# Building a minibinder against a bacterial dioxygenase

On one side of this bacterial Fe2OG dioxygenase domain-containing protein, two strands offer backbone for a partner to pair with, amid greasy patches and charged side chains. That is the surface our 67-residue minibinder covers. All structures and outcomes here are model predictions, untested at the bench.

The target: MIIVIANVLDSQEVAALRAATERLEFVDGKTTAGRYAKDVKQNLQAKPSKALEAQFEKVRTALRDNEVFRAAARPSKFARMLLSRYRSGMEYGLHVDDPYMNGNRTDLSFTLPLSDPEDYDGGGLVIDDGIEERVIRLAAGDAVLYSTSALHRVEPVTRGERMAFVGWVTSRVRDPARREVLYDLDVAASEIFATQGKTPAFDRLFKAKSNLYRMWGDD

The starting binder: MIRVFLYKNNIKLTYLLSKPIGRILSLEMKRKDNVYYFIVKDDDGKKYLIILTIEDGEITEYKFKEL

Co-folded model of the target and the binder:
Amino acid sequence: MIIVIANVLDSQEVAALRAATERLEFVDGKTTAGRYAKDVKQNLQAKPSKALEAQFEKVRTALRDNEVFRAAARPSKFARMLLSRYRSGMEYGLHVDDPYMNGNRTDLSFTLPLSDPEDYDGGGLVIDDGIEERVIRLAAGDAVLYSTSALHRVEPVTRGERMAFVGWVTSRVRDPARREVLYDLDVAASEIFATQGKTPAFDRLFKAKSNLYRMWGDD
Amino acid sequence: MIRVFLYKNNIKLTYLLSKPIGRILSLEMKRKDNVYYFIVKDDDGKKYLIILTIEDGEITEYKFKEL
Repeated sequence: MIIVIANVLDSQEVAALRAATERLEFVDGKTTAGRYAKDVKQNLQAKPSKALEAQFEKVRTALRDNEVFRAAARPSKFARMLLSRYRSGMEYGLHVDDPYMNGNRTDLSFTLPLSDPEDYDGGGLVIDDGIEERVIRLAAGDAVLYSTSALHRVEPVTRGERMAFVGWVTSRVRDPARREVLYDLDVAASEIFATQGKTPAFDRLFKAKSNLYRMWGDD
Repeated sequence: MIRVFLYKNNIKLTYLLSKPIGRILSLEMKRKDNVYYFIVKDDDGKKYLIILTIEDGEITEYKFKEL
């Protein structure tokens, strides 16, 4: 399941974060690549600093406050975050993310662009779910959320610059299929409540969803 | 499957069109103020431009065009 969330950051928040990146130092992105991803990673990333951490905290706060992100990811922790940059000729070849980062499970990944699609050519996020490829290009301040179990890549950037926050999330529900079940039950319960109010049918559905979350949820 | 959320609304782009389209394989999304532009490509290789106007969390207007 691939989830696109519009307007996680508004245009003013995006402009502020873009301006803040001008004070950051960027280094070779291979420094955080897993063993087998290193040879296919051709990008830059922001060097750790207090200024970068302040930007990461703004992104984390915006995601934690987003109702869709909370319901879809059921986040426990942010395992890691990077600020990535691709210039013309840069790409990230096909890989799967490490299952653990900084001692935390990586159950989901997100990308939150600071570039708009018109600022660059190519640079699509390609997600392979084992059936077919999906290609995603988002507006700045939007986010895409997907399972770390998927192979993925960044297509070559052929013009301009692609800059984005990339992060990894530990979910309270590690199984992506179980996350989708819980999400669909939440939507169904919300729709029934909105049209019919608190009925016995709503109470049974909400009980079932709540008890599945008790059975499948981790700390 | 690609699920798109504008605010709280799950927008099923395949159901907004006046004619059936295949599964969405490519999504480009741009926004300007309260107007959202989607360029989608389906599994038949057909491309569509979808334009949504959102007011108070609701779709108030939509347009689409096969490209």

Each trial makes a pair of swaps in the binder and is compared with the reference, the best design so far.

## 1. Positions 9 and 30

Is the binder improved by lysine in place of Asn9 and arginine in place of Lys30? It appears so in the model, and this becomes the reference.

Loop position 9 makes no steady contact either way. On the binder's second strand, Arg30 gives up lysine's salt bridge to the target's Glu118 but packs against both that residue and Pro117. Its broader tip may help, though neither swap is tested alone.

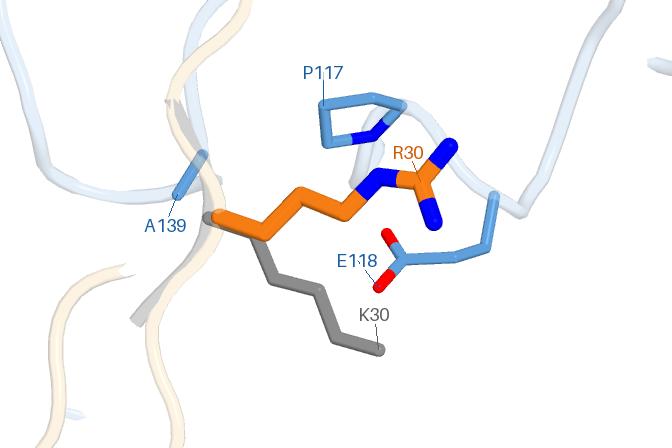
Arginine in place of Lys30 near the target's Pro117 and Glu118, with the old side chain gray, the new one orange and target residues blue. Each close-up shows one of several predicted models, with close polar atoms joined by dashes; some don't hold up in repeat predictions, and the text doesn't count them.

## 2. Positions 29 and 36

Can you tell whether threonine in place of Met29 and arginine in place of Tyr36 raise affinity? Yes, predicted affinity rises, and both swaps join the reference.

Thr29 covers less greasy surface than methionine, but adds hydrogen bonds to the target's Asp142 and Ala139 backbone. Arg36, on the third strand, keeps tyrosine's hydrogen bond to the target's Asn7 and takes over the Asp142 salt bridge from the binder's Arg31. Polar partners seem to suit this acidic spot.

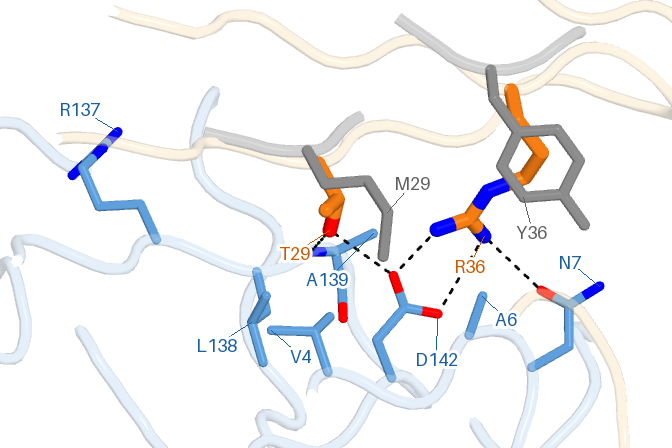
Threonine in place of Met29 and arginine in place of Tyr36, near the target's Asn7, Ala139 and Asp142.

## 3. Positions 12 and 29

Do arginine in place of Lys12 and glutamine in place of Thr29 improve, impair or maintain binding? They likely impair it badly, so the reference stays.

Helix position 12 loses its salt bridge to the target's Glu191. Gln29 still bonds to the target's Asp142, but drops the Leu138 packing and the side-chain bond to Ala139, perhaps because it is too long.

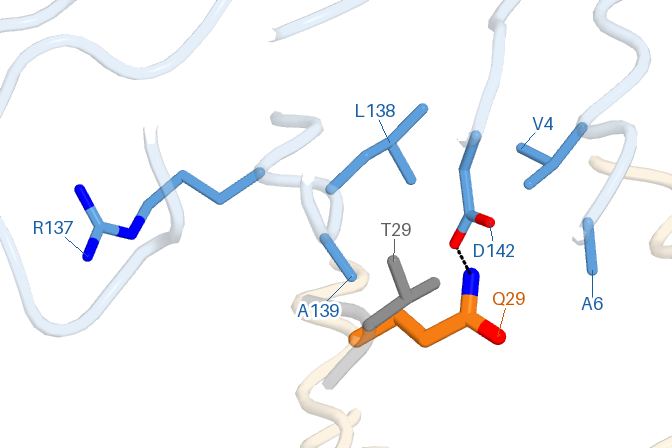
Glutamine in place of Thr29, near the target's Leu138, Ala139 and Asp142.

## 4. Positions 28 and 31

What do tyrosine in place of Glu28 and isoleucine in place of Arg31 do to the complex? They are predicted to weaken it severely.

The model cannot place this binder reliably. In the reference, Glu28 forms a salt bridge with the target's Arg137, while Arg31 hydrogen-bonds to the target's Asn7 and nearby backbone. Tyrosine lacks the charge, and isoleucine's side chain cannot hydrogen-bond.

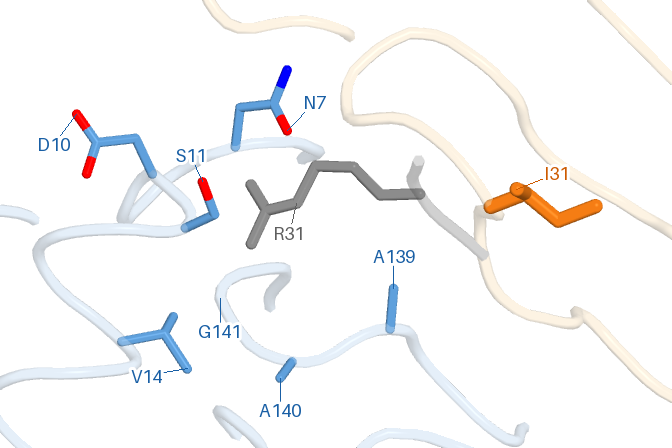
Isoleucine in place of Arg31, near the target's Asn7 and Ala140.

## 5. Positions 27 and 36

Is the binder improved by phenylalanine in place of Leu27 and tyrosine in place of Arg36? It appears not; predicted binding worsens.

Phe27 keeps leucine's strand pairing and its packing on the target's Val4. Tyr36 rests against the target's Ala6 and Asn7 but loses the Asp142 salt bridge. Either added bulk or lost charge could be responsible.

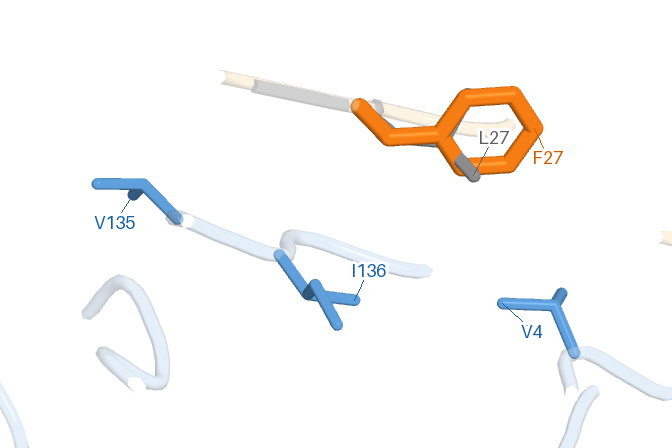
Phenylalanine in place of Leu27, near the target's Val4, Val135 and Ile136.

## 6. Positions 12 and 28

Would you say phenylalanine in place of Lys12 and arginine in place of Glu28 raise affinity? No, computed affinity drops.

The salt bridges to the target's Glu191 and Arg137 both disappear. Phe12 finds no steady partner, and Arg28 lies against the target's Arg137, probably an uncomfortable meeting of positive charges.

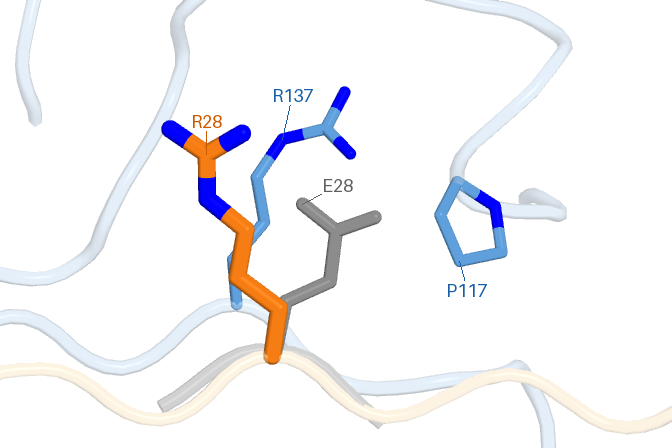
Arginine in place of Glu28, near the target's Pro117 and Arg137.

## 7. Positions 24 and 28

Do glutamine in place of Ile24 and tyrosine in place of Glu28 help, hurt or preserve binding? They likely hurt it greatly.

No dependable binding arrangement emerges. The binder's loop residue Ile24 has only a backbone hydrogen bond to the target's Arg134, which glutamine could in principle keep. Losing Glu28's charge is the more obvious suspect.

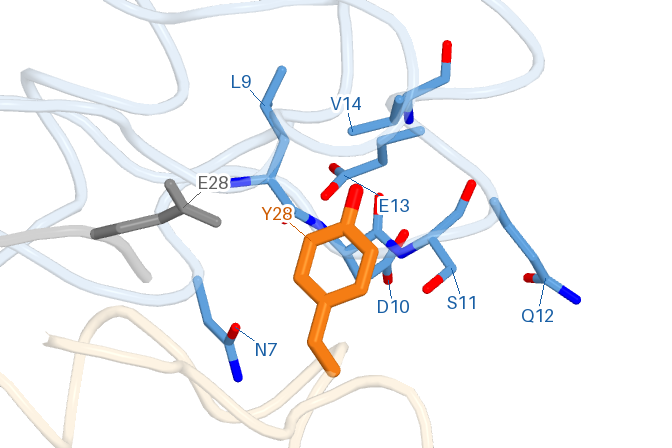
Tyrosine in place of Glu28, with the variant laid onto the earlier design's pose, near the target's Asn7, Asp10 and Ser11.

## 8. Positions 9 and 23

What do alanine in place of Lys9 and asparagine in place of Arg23 do to the complex? Nothing notable in the prediction, and neither is kept.

Position 9 still has no steady partner. Loop residue Asn23 replaces a salt bridge to the target's Glu132 with hydrogen bonds to Glu132 and Arg134, apparently a fair trade.

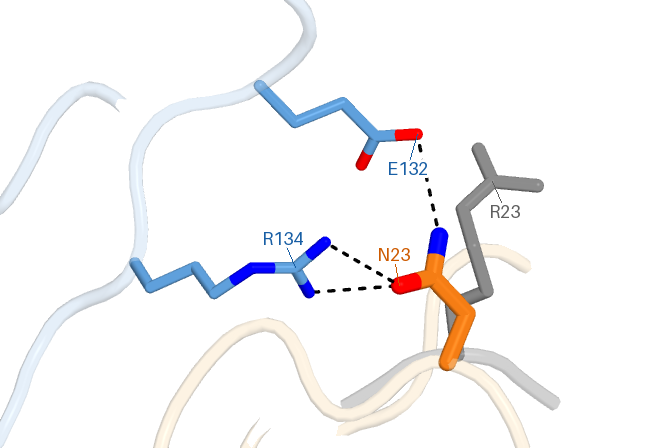
Asparagine in place of Arg23, near the target's Glu132 and Arg134.

## 9. Positions 27 and 36

Is the binder improved by glutamine in place of Leu27 and glutamate in place of Arg36? It appears not; predicted binding is far worse.

The model settles on no trustworthy pose. In the reference arrangement, Gln27 would bring a polar group to the target's greasy Val4, and Glu36 a negative charge to its Asp142. Both look like poor matches.

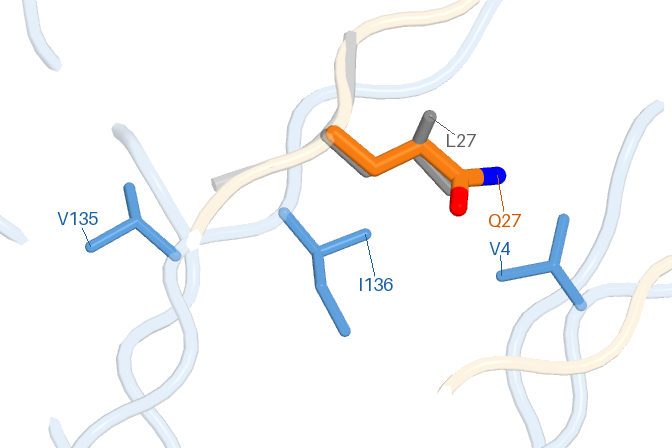
Glutamine in place of Leu27, near the target's Val4, Val135 and Ile136.

## 10. Positions 23 and 36

Can you tell whether glutamine in place of Arg23 and glutamine in place of Arg36 raise affinity? No, modelled affinity falls sharply.

Gln23 lies against the target's Glu132 and Arg134 without a salt bridge, and Gln36 loses steady contact altogether. The binder's Arg31 picks up the target's Asp142, but that apparently cannot compensate.

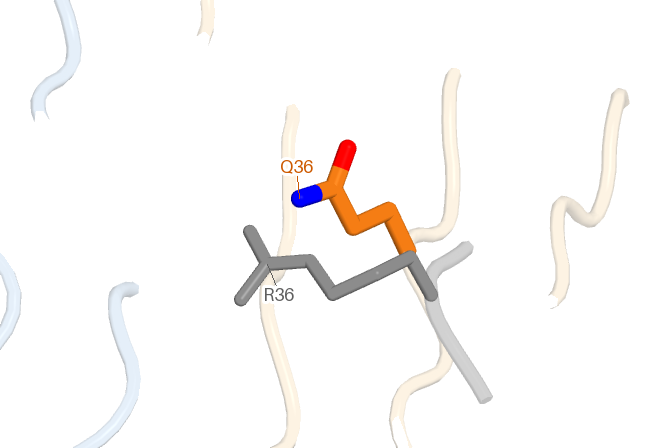
Glutamine in place of Arg36, with the old binder laid onto the new pose and no target residue close enough to draw.

## 11. Positions 5 and 29

Do lysine in place of Phe5 and alanine in place of Thr29 improve, impair or maintain binding? They likely impair it severely.

On the binder's first strand, Phe5 nestles against the target's Ile3, Val68 and Tyr183; lysine retains only Val68. Ala29 cannot make threonine's side-chain hydrogen bonds. Both keep their backbone pairing, which suggests that pairing alone is insufficient.

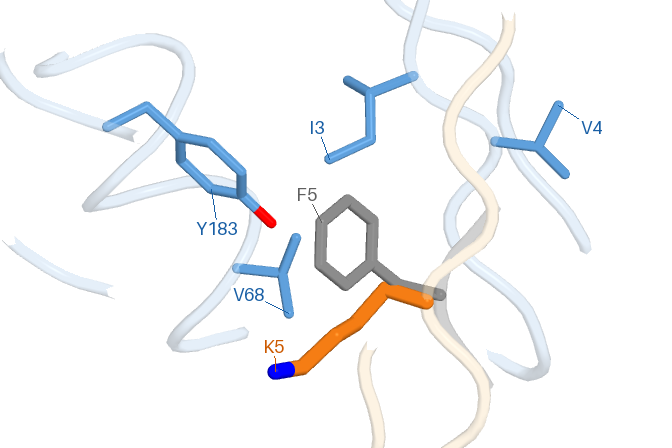
Lysine in place of Phe5, near the target's Ile3, Val68 and Tyr183.

## 12. Positions 3 and 9

What do valine in place of Arg3 and glutamate in place of Lys9 do to the complex? Its predicted strength hardly moves, so the reference stands.

Val3 keeps the first strand's backbone bonds but loses salt bridges to the target's Glu180 and Asp184, while Glu9 only grazes the target's Val68. Those bridges may be worth less than they look.

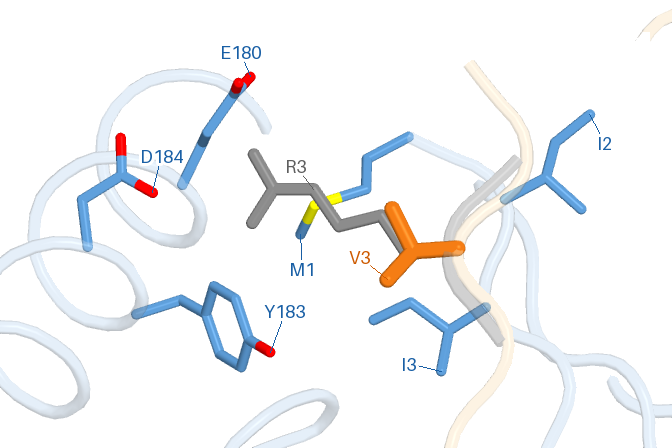
Valine in place of Arg3, near the target's Met1, Glu180 and Asp184.

## 13. Positions 25 and 28

Is the binder improved by phenylalanine in place of Leu25 and serine in place of Glu28? It appears not; computed binding worsens greatly.

Phe25, on the second strand, shifts its packing from the target's Glu132 and Arg134 to Val135. Short, neutral Ser28 only brushes the target's Arg137, losing the salt bridge and the contact with Pro117.

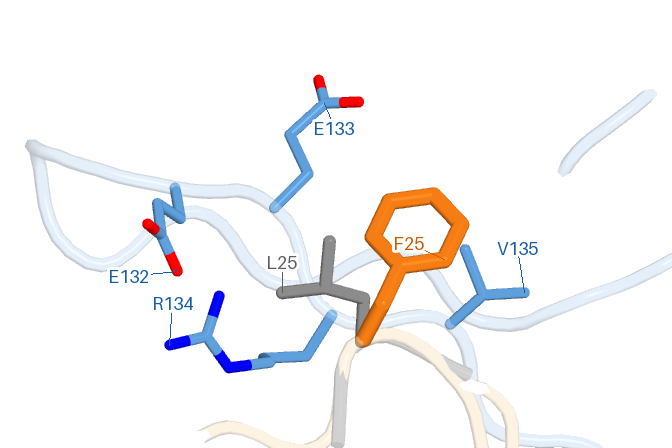
Phenylalanine in place of Leu25, near the target's Glu132, Arg134 and Val135.

## 14. Positions 28 and 30

Would you say arginine in place of Glu28 and asparagine in place of Arg30 raise affinity? No, predicted affinity plunges.

The binder's position is too uncertain to read contacts from. Arg28 would presumably repel the target's Arg137, and Asn30 may be too short to rest on its Glu118.

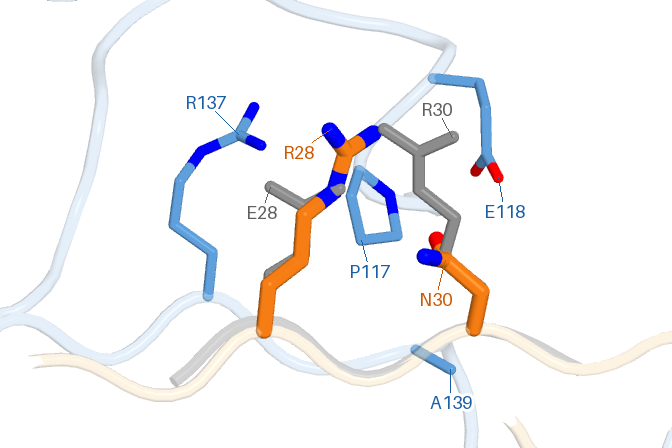
Arginine in place of Glu28 and asparagine in place of Arg30, near the target's Glu118 and Arg137.

## 15. Positions 10 and 27

Do isoleucine in place of Asn10 and tyrosine in place of Leu27 help, hurt or preserve binding? They likely hurt it badly.

Loop residue Ile10 gains just a glancing contact with the target's Tyr183. Tyr27 reaches the target's Leu138 as well as Val4, but the binder's Thr29 loses its side-chain hydrogen bonds. The larger ring may disturb that neighbor.

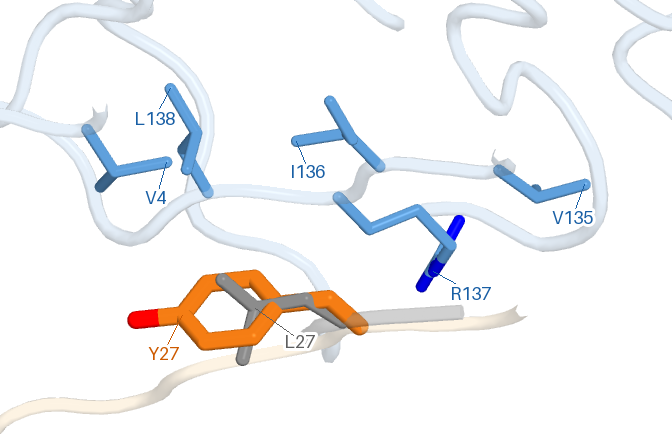
Tyrosine in place of Leu27, near the target's Val4 and Leu138.

## 16. Positions 25 and 28

What do arginine in place of Leu25 and tyrosine in place of Glu28 do to the complex? They weaken it in the model.

Arg25 takes the salt bridge to the target's Glu132 from the binder's Arg23, and both sit near the target's like-charged Arg134. Tyr28 packs on the target's Arg137 but offers no opposing charge.

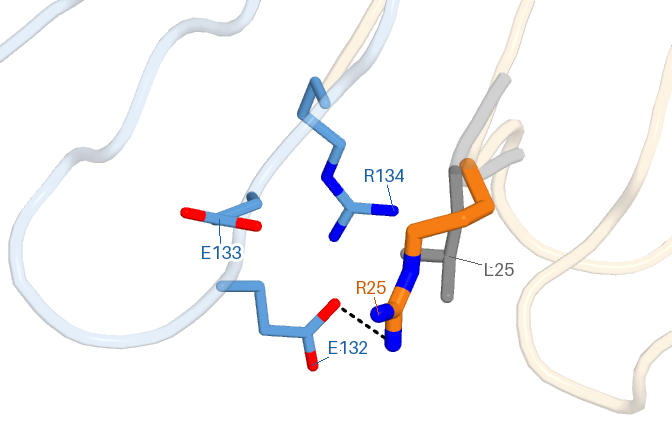
Arginine in place of Leu25, near the target's Glu132 and Arg134.

## 17. Positions 3 and 36

Is the binder improved by lysine in place of Arg3 and tryptophan in place of Arg36? It appears not; predicted binding is about the same, and neither swap is kept.

Lys3 holds the salt bridge to the target's Asp184 but not Glu180. Trp36 trades polar bonds for packing on the target's Ala6 and Asn7, so charge at position 36 seems dispensable in this pairing.

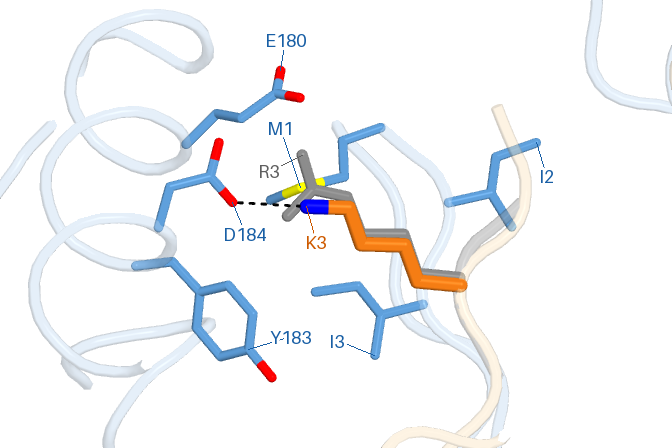
Lysine in place of Arg3, near the target's Glu180 and Asp184.

## 18. Positions 12 and 14

Can you tell whether leucine in place of Lys12 and tyrosine in place of Thr14 raise affinity? Yes, predicted affinity improves, giving a new reference.

These helix residues' own contacts don't explain it: Leu12 loses the salt bridge to the target's Glu191, which Tyr14 merely skims. Elsewhere, the binder's Leu6, Phe38 and Arg31 gain contacts with the target's Asn7, Ala6 and Asp142, respectively, so the effect may be indirect.

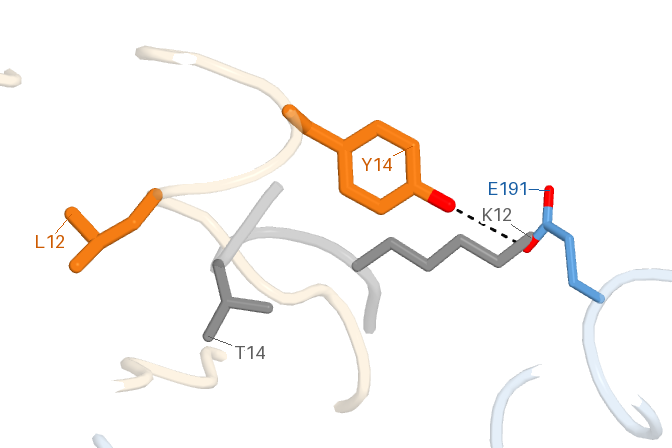
Leucine in place of Lys12 and tyrosine in place of Thr14, with the old binder laid onto the new pose, near the target's Glu191.

## What this target wants

The best design carries Lys9, Leu12, Tyr14, Thr29, Arg30 and Arg36. It has a confidently modelled interface and is predicted to bind far better than the start.

Its sequence: MIRVFLYKKNILLYYLLSKPIGRILSLETRRKDNVRYFIVKDDDGKKYLIILTIEDGEITEYKFKEL

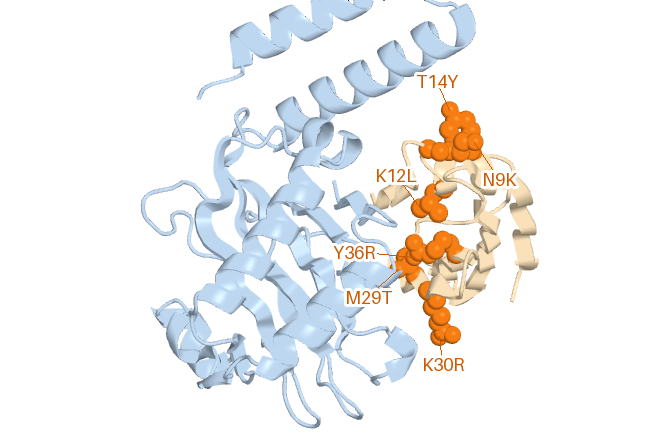
The whole final complex, with the target pale blue, the binder pale orange and side chains that differ from the start as orange spheres.

Because swaps came in pairs, each position's role is an inference. The predictions favor two binder strands paired with the target's backbone, one along Ile2 to Ala6 and the other along Val135 to Ala139. They favor the binder's Phe5 in the greasy patch around the target's Val68, and leucine at binder positions 25 and 27. Binder position 28 appears to need a negative charge facing the target's Arg137, since every trial replacing that glutamate fares worse.

Around the target's Asn7 and Asp142, the predictions favor the binder's compact Thr29 and hydrogen-bonding Arg31 and Arg36, with tryptophan a possible alternative at 36. The binder's Arg30 seems to suit the target's Glu118. Binder positions 3 and 9 look forgiving, and position 12 can do without its salt bridge.

The predictions argue against like charges facing the target's Arg137 or Asp142, aromatic or polar replacements for the binder's Leu27, and lysine in place of its Phe5.